# Redesigning a minibinder against a Micromonosporaceae flavoprotein

Target flavoprotein: MPVVALIVCGAPLARRVGDMAHALVEAGWHTQVVGTPMAIDWVDPAMQSALDIRFDFRAPAQQRVRTDIDALIICPATFNTANKIAAGIADNYAVSLACESIGQGLPVVMAPMVNNKLWGHFKWESTLAALTQAGVRLLDIQTGKPGTDPVESGSGKAVVSRFDPSWLPNALMHARN

Starting binder: MKRLSKAEVAKLAREAIKAARKKYGEKPSPLELNREAKRIARERGLSDYEAQRIFLEALFQLR

Co-folded model of the target and the binder:
Amino acid sequence: MPVVALIVCGAPLARRVGDMAHALVEAGWHTQVVGTPMAIDWVDPAMQSALDIRFDFRAPAQQRVRTDIDALIICPATFNTANKIAAGIADNYAVSLACESIGQGLPVVMAPMVNNKLWGHFKWESTLAALTQAGVRLLDIQTGKPGTDPVESGSGKAVVSRFDPSWLPNALMHARN
Amino acid sequence: MKRLSKAEVAKLAREAIKAARKKYGEKPSPLELNREAKRIARERGLSDYEAQRIFLEALFQLR
Repeated sequence: MPVVALIVCGAPLARRVGDMAHALVEAGWHTQVVGTPMAIDWVDPAMQSALDIRFDFRAPAQQRVRTDIDALIICPATFNTANKIAAGIADNYAVSLACESIGQGLPVVMAPMVNNKLWGHFKWESTLAALTQAGVRLLDIQTGKPGTDPVESGSGKAVVSRFDPSWLPNALMHARN
Repeated sequence: MKRLSKAEVAKLAREAIKAARKKYGEKPSPLELNREAKRIARERGLSDYEAQRIFLEALFQLR
């Protein structure tokens, strides 16, 4: 049974983690959910427990063996998390897993949720270029197509509402090629 | 290992919802639903993957 790690970052789409996990398991993926520390406030505590979402490093005896995943999805990916991964900063469990997955050559899909103001930062274009050069496939959370566009400030609720979780397993299928 | 059809998963998800409602009330939490999905899967010798399918389908049906 193939295993996917689903990383949710601290952006509004993280509240749909249940829908995203549902789409992935229906497509044949055993799904493990990981959150960045900033994602905690976007996911209902009962859902965090039910999905056994891992947010931080655990004690060595409790640490999960990560060699059992076959693919990685980062959805939603924040400006902060994308930049850390591109820079090789592995200062939390989620970004460490992402850096390892890229280093191993696993299929990696990243779906940024980044507003138009942050989009103008001078590092952002180079961050996206570095990630795609490394083989990361970008997924647009507004269209489900390859690539990414800025999310207009104030439109987050509409973007979350319109998101189609089936875009995730579809993007993985293309990333495996 | 046997993979359940979508219809079989949907049926077991309805069982998980009914069981959770009987034990915990009309609006069971995600944790309560998962507990019942795991129990149902265990009783039938199903894998952890199939338990995950049943749980998430139950959440979907409650929307």

All structures and binding changes here were predicted by computer, not measured.

## V9E and N34K

The binder's Val9 (helix 1) had no steady contact, while Asn34 (helix 2) hydrogen-bonded to the target's Ala50 backbone. Once these changes were introduced, predicted binding was weaker than for the parent, meaning the best design so far.

Lys34 kept the bond and added a salt bridge to target Asp52. However, Glu9 sat near target Glu26, and binder Arg63 near target Arg16, so repulsion may have outweighed the gain.

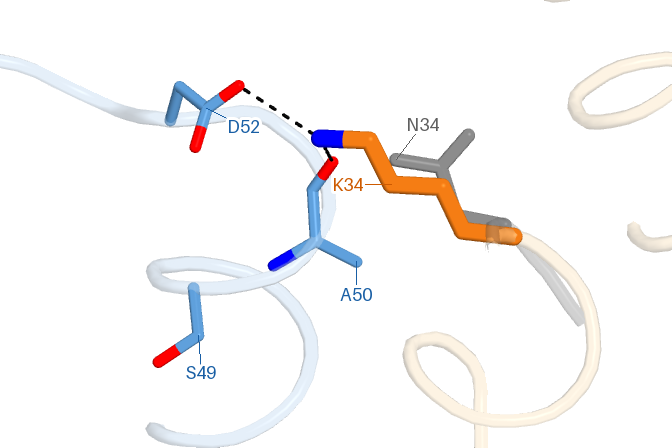
N34K beside target Ser49, Ala50 and Asp52, with the old side chain gray, the new one orange and target residues blue. The close-ups each come from a single predicted structure, whose polar contacts are dashed; only those that persist from model to model count as bonds in the text.

## F55L and R63Y

Phe55 (helix 3) rested on target Ala50, and the terminal Arg63 formed a salt bridge with target Asp19. The predicted advantage went to the parent.

Leu55 only grazed the target and Tyr63 found no lasting partner. Either loss could have been responsible.

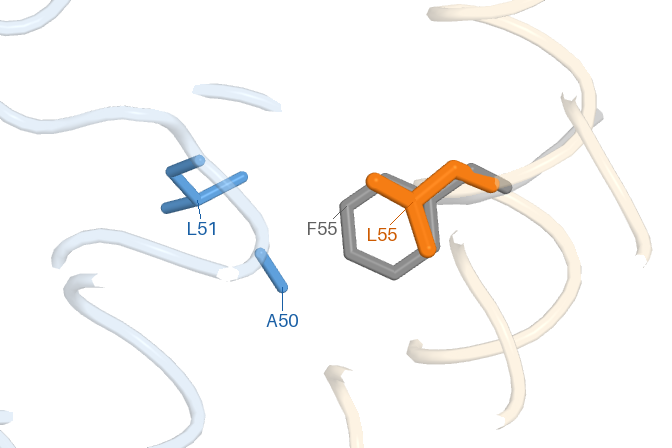
F55L with target Ala50 and Leu51.

## R3E, Y49F and E57Q

Arg3, in a loop, brushed target Gly28. On helix 3, Tyr49 lay against target Met1, Val25 and Gly28 through His30, hydrogen-bonding to the Val25 backbone, while Glu57 bonded to target His22. With these changes in place, modelled binding was weaker.

Glu3 hardly made contact, and Gln57 kept its bond. Phe49 retained most of the packing but had no hydroxyl for the backbone bond, a plausible cost.

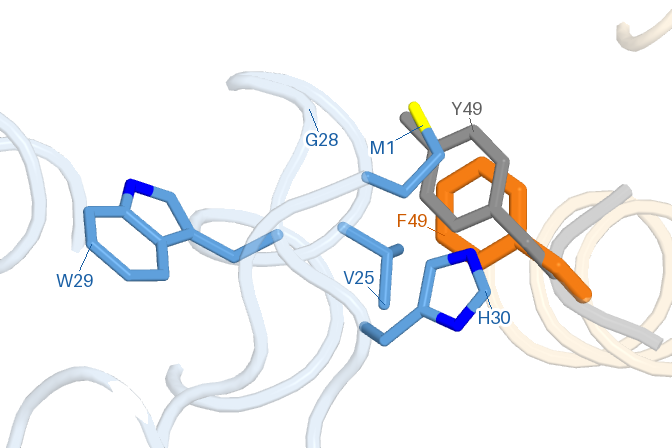
Y49F with target Met1, Val25, Gly28, Trp29 and His30.

## M1L and Q52D

The binder's Met1 had no steady contact. Gln52 (helix 3) touched target Val25 and Thr31 and hydrogen-bonded to the Thr31 backbone. After these changes, the binder was predicted to hold more loosely.

Neither new residue engaged the target. Aspartate was probably too short, and lacks glutamine's hydrogen-bond donor.

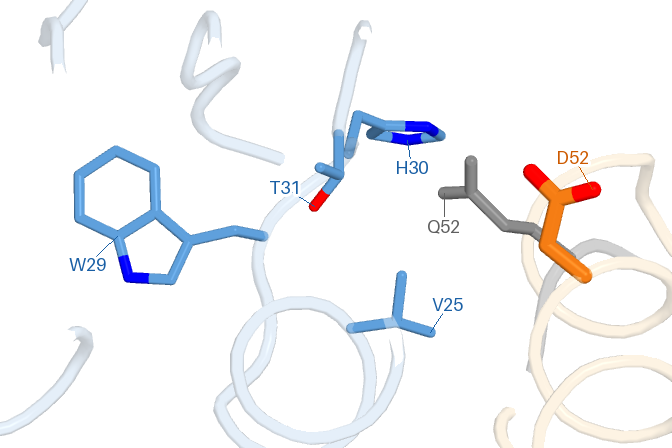
Q52D with target Val25, Trp29, His30 and Thr31.

## F55A and R63E

This step again replaced the residues contacting target Ala50 and Asp19. Once both were changed, the design became a weaker predicted binder.

Both contacts vanished. Alanine has little reach, and glutamate cannot form a salt bridge with another acid.

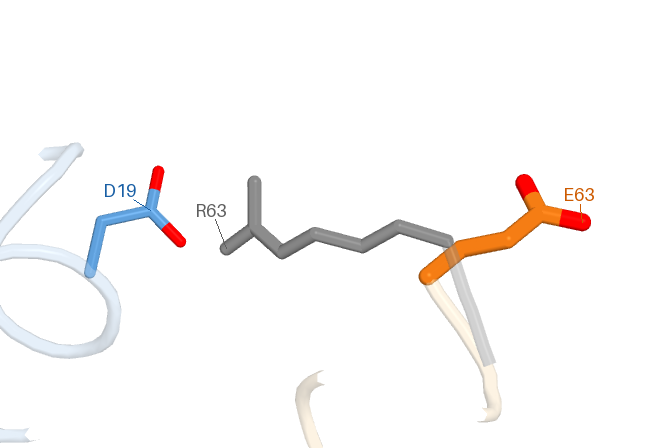
R63E with target Asp19.

## D48E, Q52N and R53G

On helix 3, Asp48 skimmed target His30, Gln52 bonded to target Thr31, and Arg53 leaned on target Val25. The prediction favored the parent by a wide margin.

No reliable binding arrangement emerged, so any explanation is tentative. Asparagine shortens the reach, while glycine removes a side chain and tends to destabilize helices.

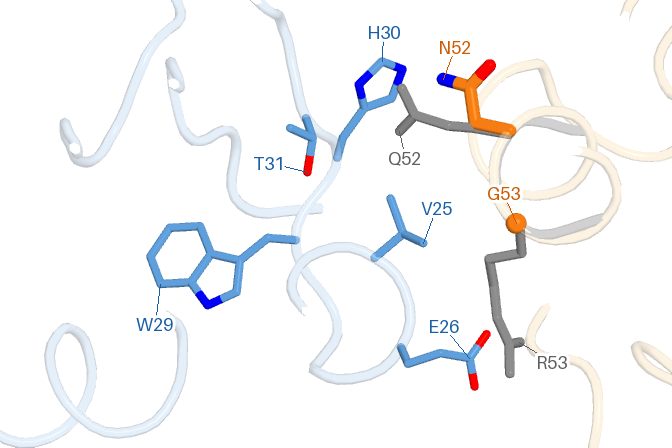
Q52N and R53G laid onto the parent's pose, with target Val25, Glu26, Trp29, His30 and Thr31.

## S29D and F60V

Ser29, just before helix 2, had no steady contact, and Phe60 (helix 3) lay against target His22. With these changes in place, predicted binding was stronger, and this became the parent.

Asp29 reached target Ala46, Val60 still touched His22, and binder Glu57 no longer sat near target Glu26. Aspartate also caps helix starts well, though the credit cannot be divided between the changes.

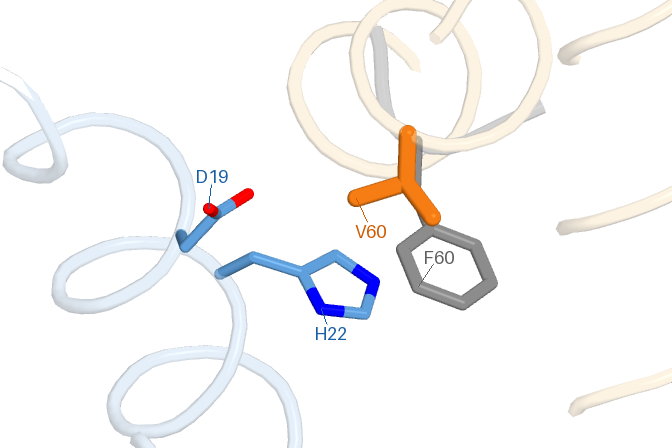
F60V with target Asp19 and His22.

## F55E and E57K

Phe55 now covered target Ala50 and Leu51, and Glu57 still bonded to target His22. After these changes, the binder was expected to bind much as before, so the parent stayed.

Glu55 lost contact and Lys57 merely rested on His22. Extra packing by binder Asn34 and Gln52 may have compensated. Phe55 thus seemed dispensable, casting suspicion on the Arg63 changes in earlier steps.

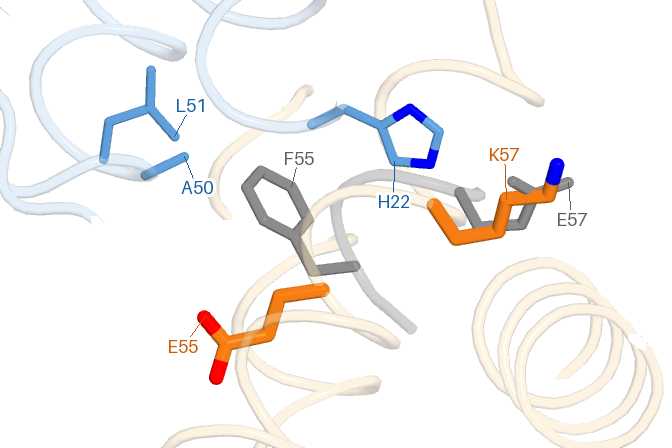
E57K and F55E with target His22, Ala50 and Leu51.

## Q52M, F55I and E57L

These helix 3 positions had bonded to target Thr31, covered Ala50 and Leu51, and bonded to His22, respectively. Once the changes were introduced, predicted binding became far weaker.

Met52 and Leu57 touched target Val25 and His22 without hydrogen bonds, Ile55 lost contact, and binder Asn34 lost its backbone bond. Since positions 55 and 57 had just tolerated changes, Gln52 was the leading suspect.

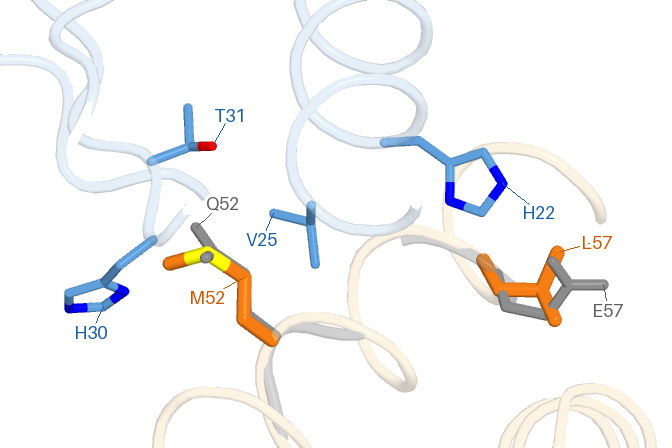
Q52M and E57L with target His22, Val25, His30 and Thr31.

## N34L and L62A

Asn34 hydrogen-bonded to the target's Ala50 backbone, while Leu62 (helix 3) had no steady contact. The predicted advantage went to the variant, which became the parent.

Leu34 nestled against Ala50, and Ala62 stayed off the target. A nonpolar contact may suit that alanine better than a hydrogen bond competing with water.

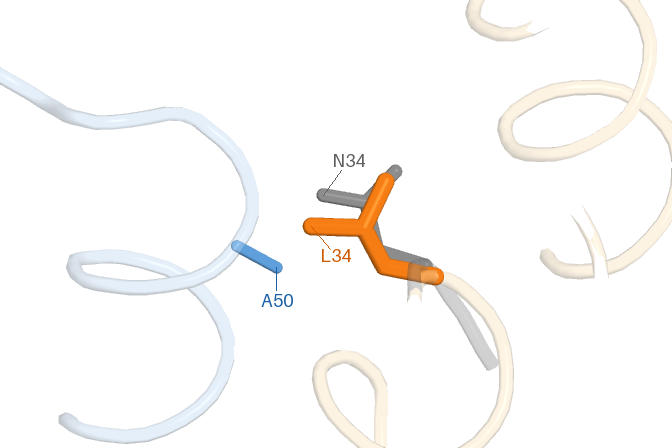
N34L with target Ala50.

## S5T, L31V and L59V

Ser5, in a loop, had no steady contact. Leu31 (helix 2) touched target Ser49 and Ala50, and Leu59 (helix 3) touched target Met47. With these changes in place, computed binding was stronger, and all three were carried forward.

Thr5 remained uninvolved, Val31 shifted to target Ala46, and Val59 kept Met47. Smaller side chains may have seated better against this target helix.

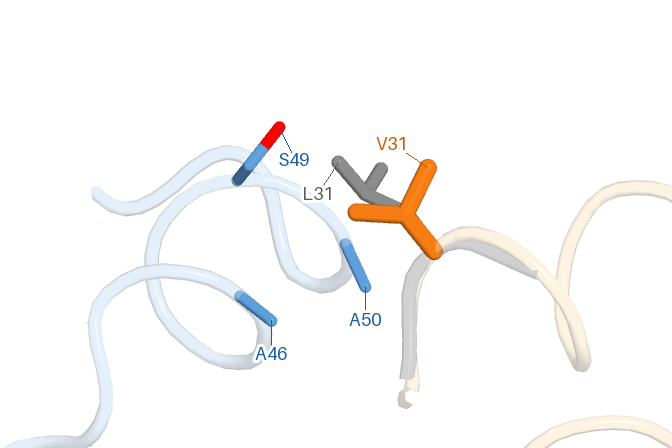
L31V with target Ala46, Ser49 and Ala50.

## D29E and V59I

Asp29 sat against target Ala46, and Val59 against target Met47. After these changes, the binder was predicted to hold much more loosely.

Ile59 kept its contact, but Glu29 only grazed Ala46, and binder Val31 slid back to target Ser49 and Ala50. Each change added just one carbon, suggesting a size-sensitive fit.

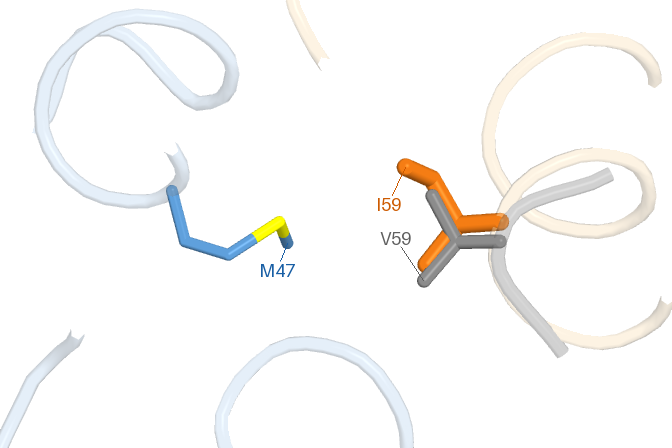
V59I with target Met47.

## D29R, Q52M and E57M

Asp29 touched target Ala46, while Gln52 and Glu57 hydrogen-bonded to target Thr31 and His22. Once all three were replaced, the design became a far weaker predicted binder.

The model could not place it confidently. Losing both bonding groups while enlarging position 29 and reversing its charge may have been too much.

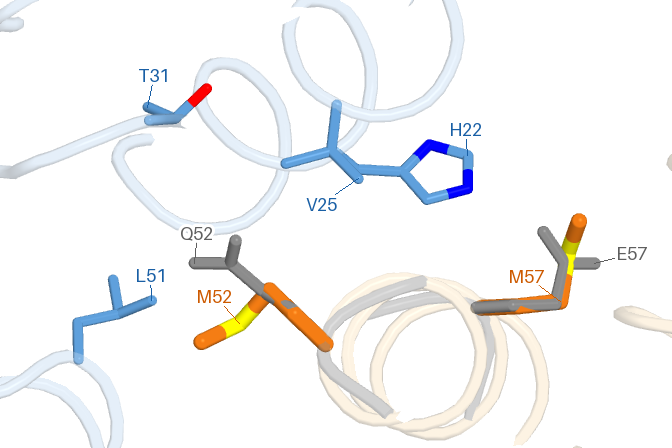
Q52M and E57M laid onto the parent's pose, with target His22, Val25, Thr31 and Leu51.

## Y49K and R63Q

Tyr49 lay against target Met1, Val25 and His30 and bonded to the Val25 backbone, while Arg63 paired with target Asp19. The prediction heavily favored the parent.

Lys49 touched only Met1, and Gln63 reduced the salt bridge to a hydrogen bond. A flexible lysine probably could not stand in for the broad ring and its hydroxyl.

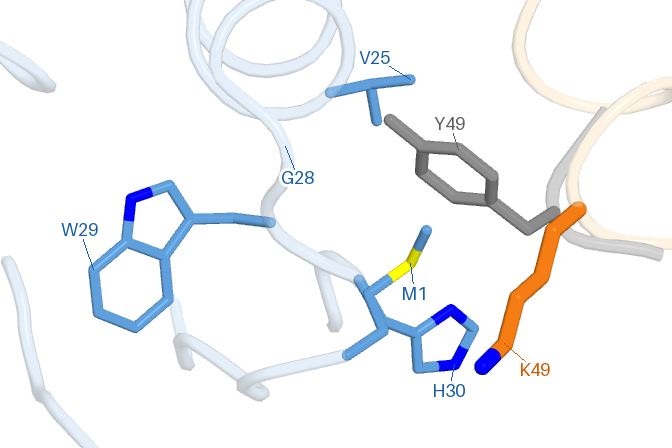
Y49K with target Met1, Val25, Gly28, Trp29 and His30.

## D29S and Q52Y

Asp29 contacted target Ala46, and Gln52 held target Val25 and the Thr31 backbone. With these changes in place, modelled binding was weaker.

The restored Ser29 scarcely reached Ala46, and Tyr52 turned to target Leu51. That new packing apparently did not repay the lost contacts.

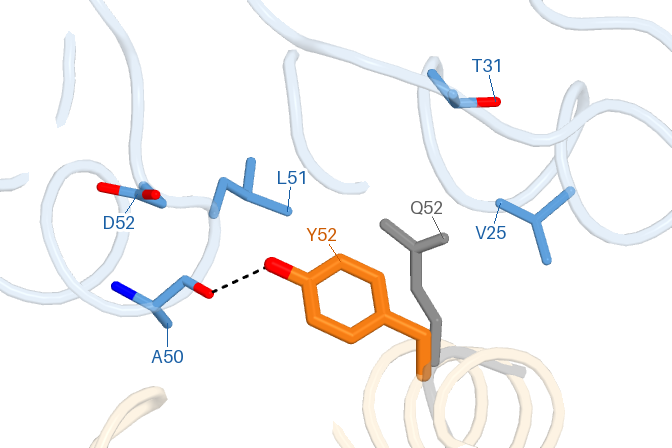
Q52Y with target Val25, Thr31, Ala50, Leu51 and Asp52.

## D29K, R53N and V60Y

Asp29 touched target Ala46 and Val60 touched target His22. Arg53, besides leaning on target Val25, now formed a salt bridge with target Glu26. After these changes, the binder was expected to bind far more loosely.

Asn53 lost the bridge, Tyr60 kept His22, and Lys29 lost contact. Binder Pro30 also left target Ala46 and Met47. Despite new backbone bonds elsewhere, helix 2 seemed to have been unseated.

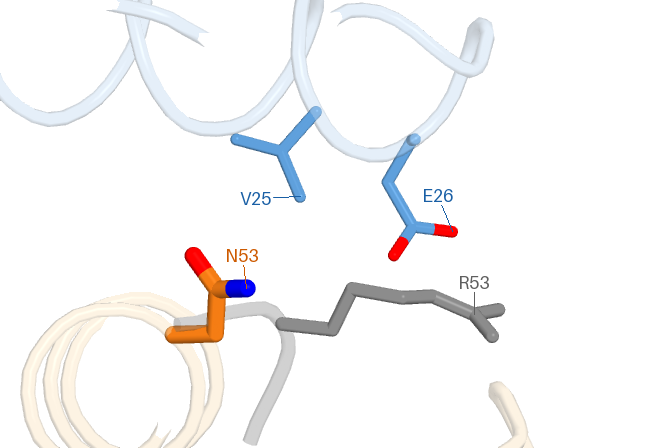
R53N with target Val25 and Glu26.

## K38Q and R44K

Neither helix 2 residue had a steady target contact. Once these changes were introduced, predicted binding was neither tighter nor weaker, and the parent stayed.

The replacements also stayed clear of the target, which probably explains the tie.

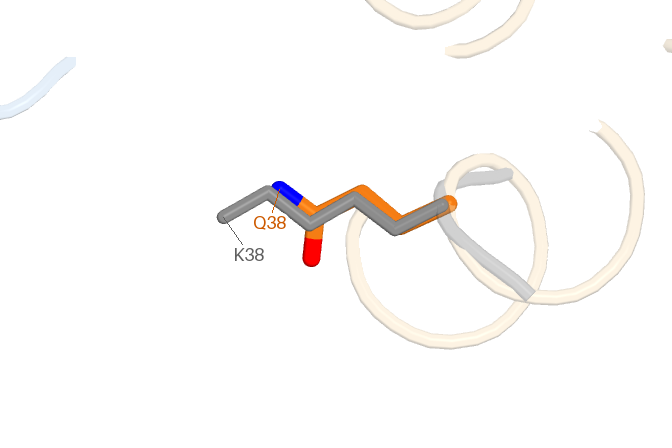
K38Q, with no target residue close enough to draw.

## What the predictions favor

The best design carried S5T, S29D, L31V, N34L, L59V, F60V and L62A. It had a confidently modelled interface and far better predicted binding than the start.

Final binder: MKRLTKAEVAKLAREAIKAARKKYGEKPDPVELLREAKRIARERGLSDYEAQRIFLEAVVQAR

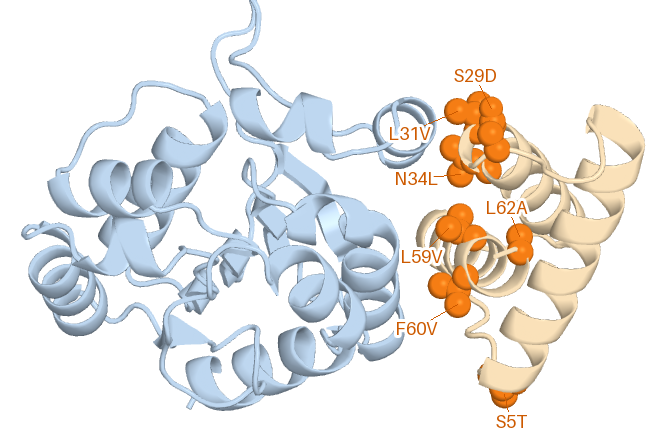
The final complex, with the target pale blue, the binder pale orange and changed side chains as orange spheres.

Changes always came in groups, so single-position preferences are inferences. On helix 3, the predictions favor Tyr49 and Gln52, which combine packing with hydrogen bonds to the target backbone at Val25 and Thr31. Arg53 and Arg63 supply positive partners for target Glu26 and Asp19. Leu56, never varied, covers target Ala21, His22 and Val25, while positions 55 and 57 appear more forgiving.

Against target Ala46, Met47 and Ala50, the predictions favor a short Asp29 beside nonpolar Pro30, Val31, Leu34 and Val59. A compact Val60 suffices at target His22. They argue against enlarging positions 29 and 59, replacing Tyr49 or Gln52, removing either interface arginine, or adding negative charge near target Glu26.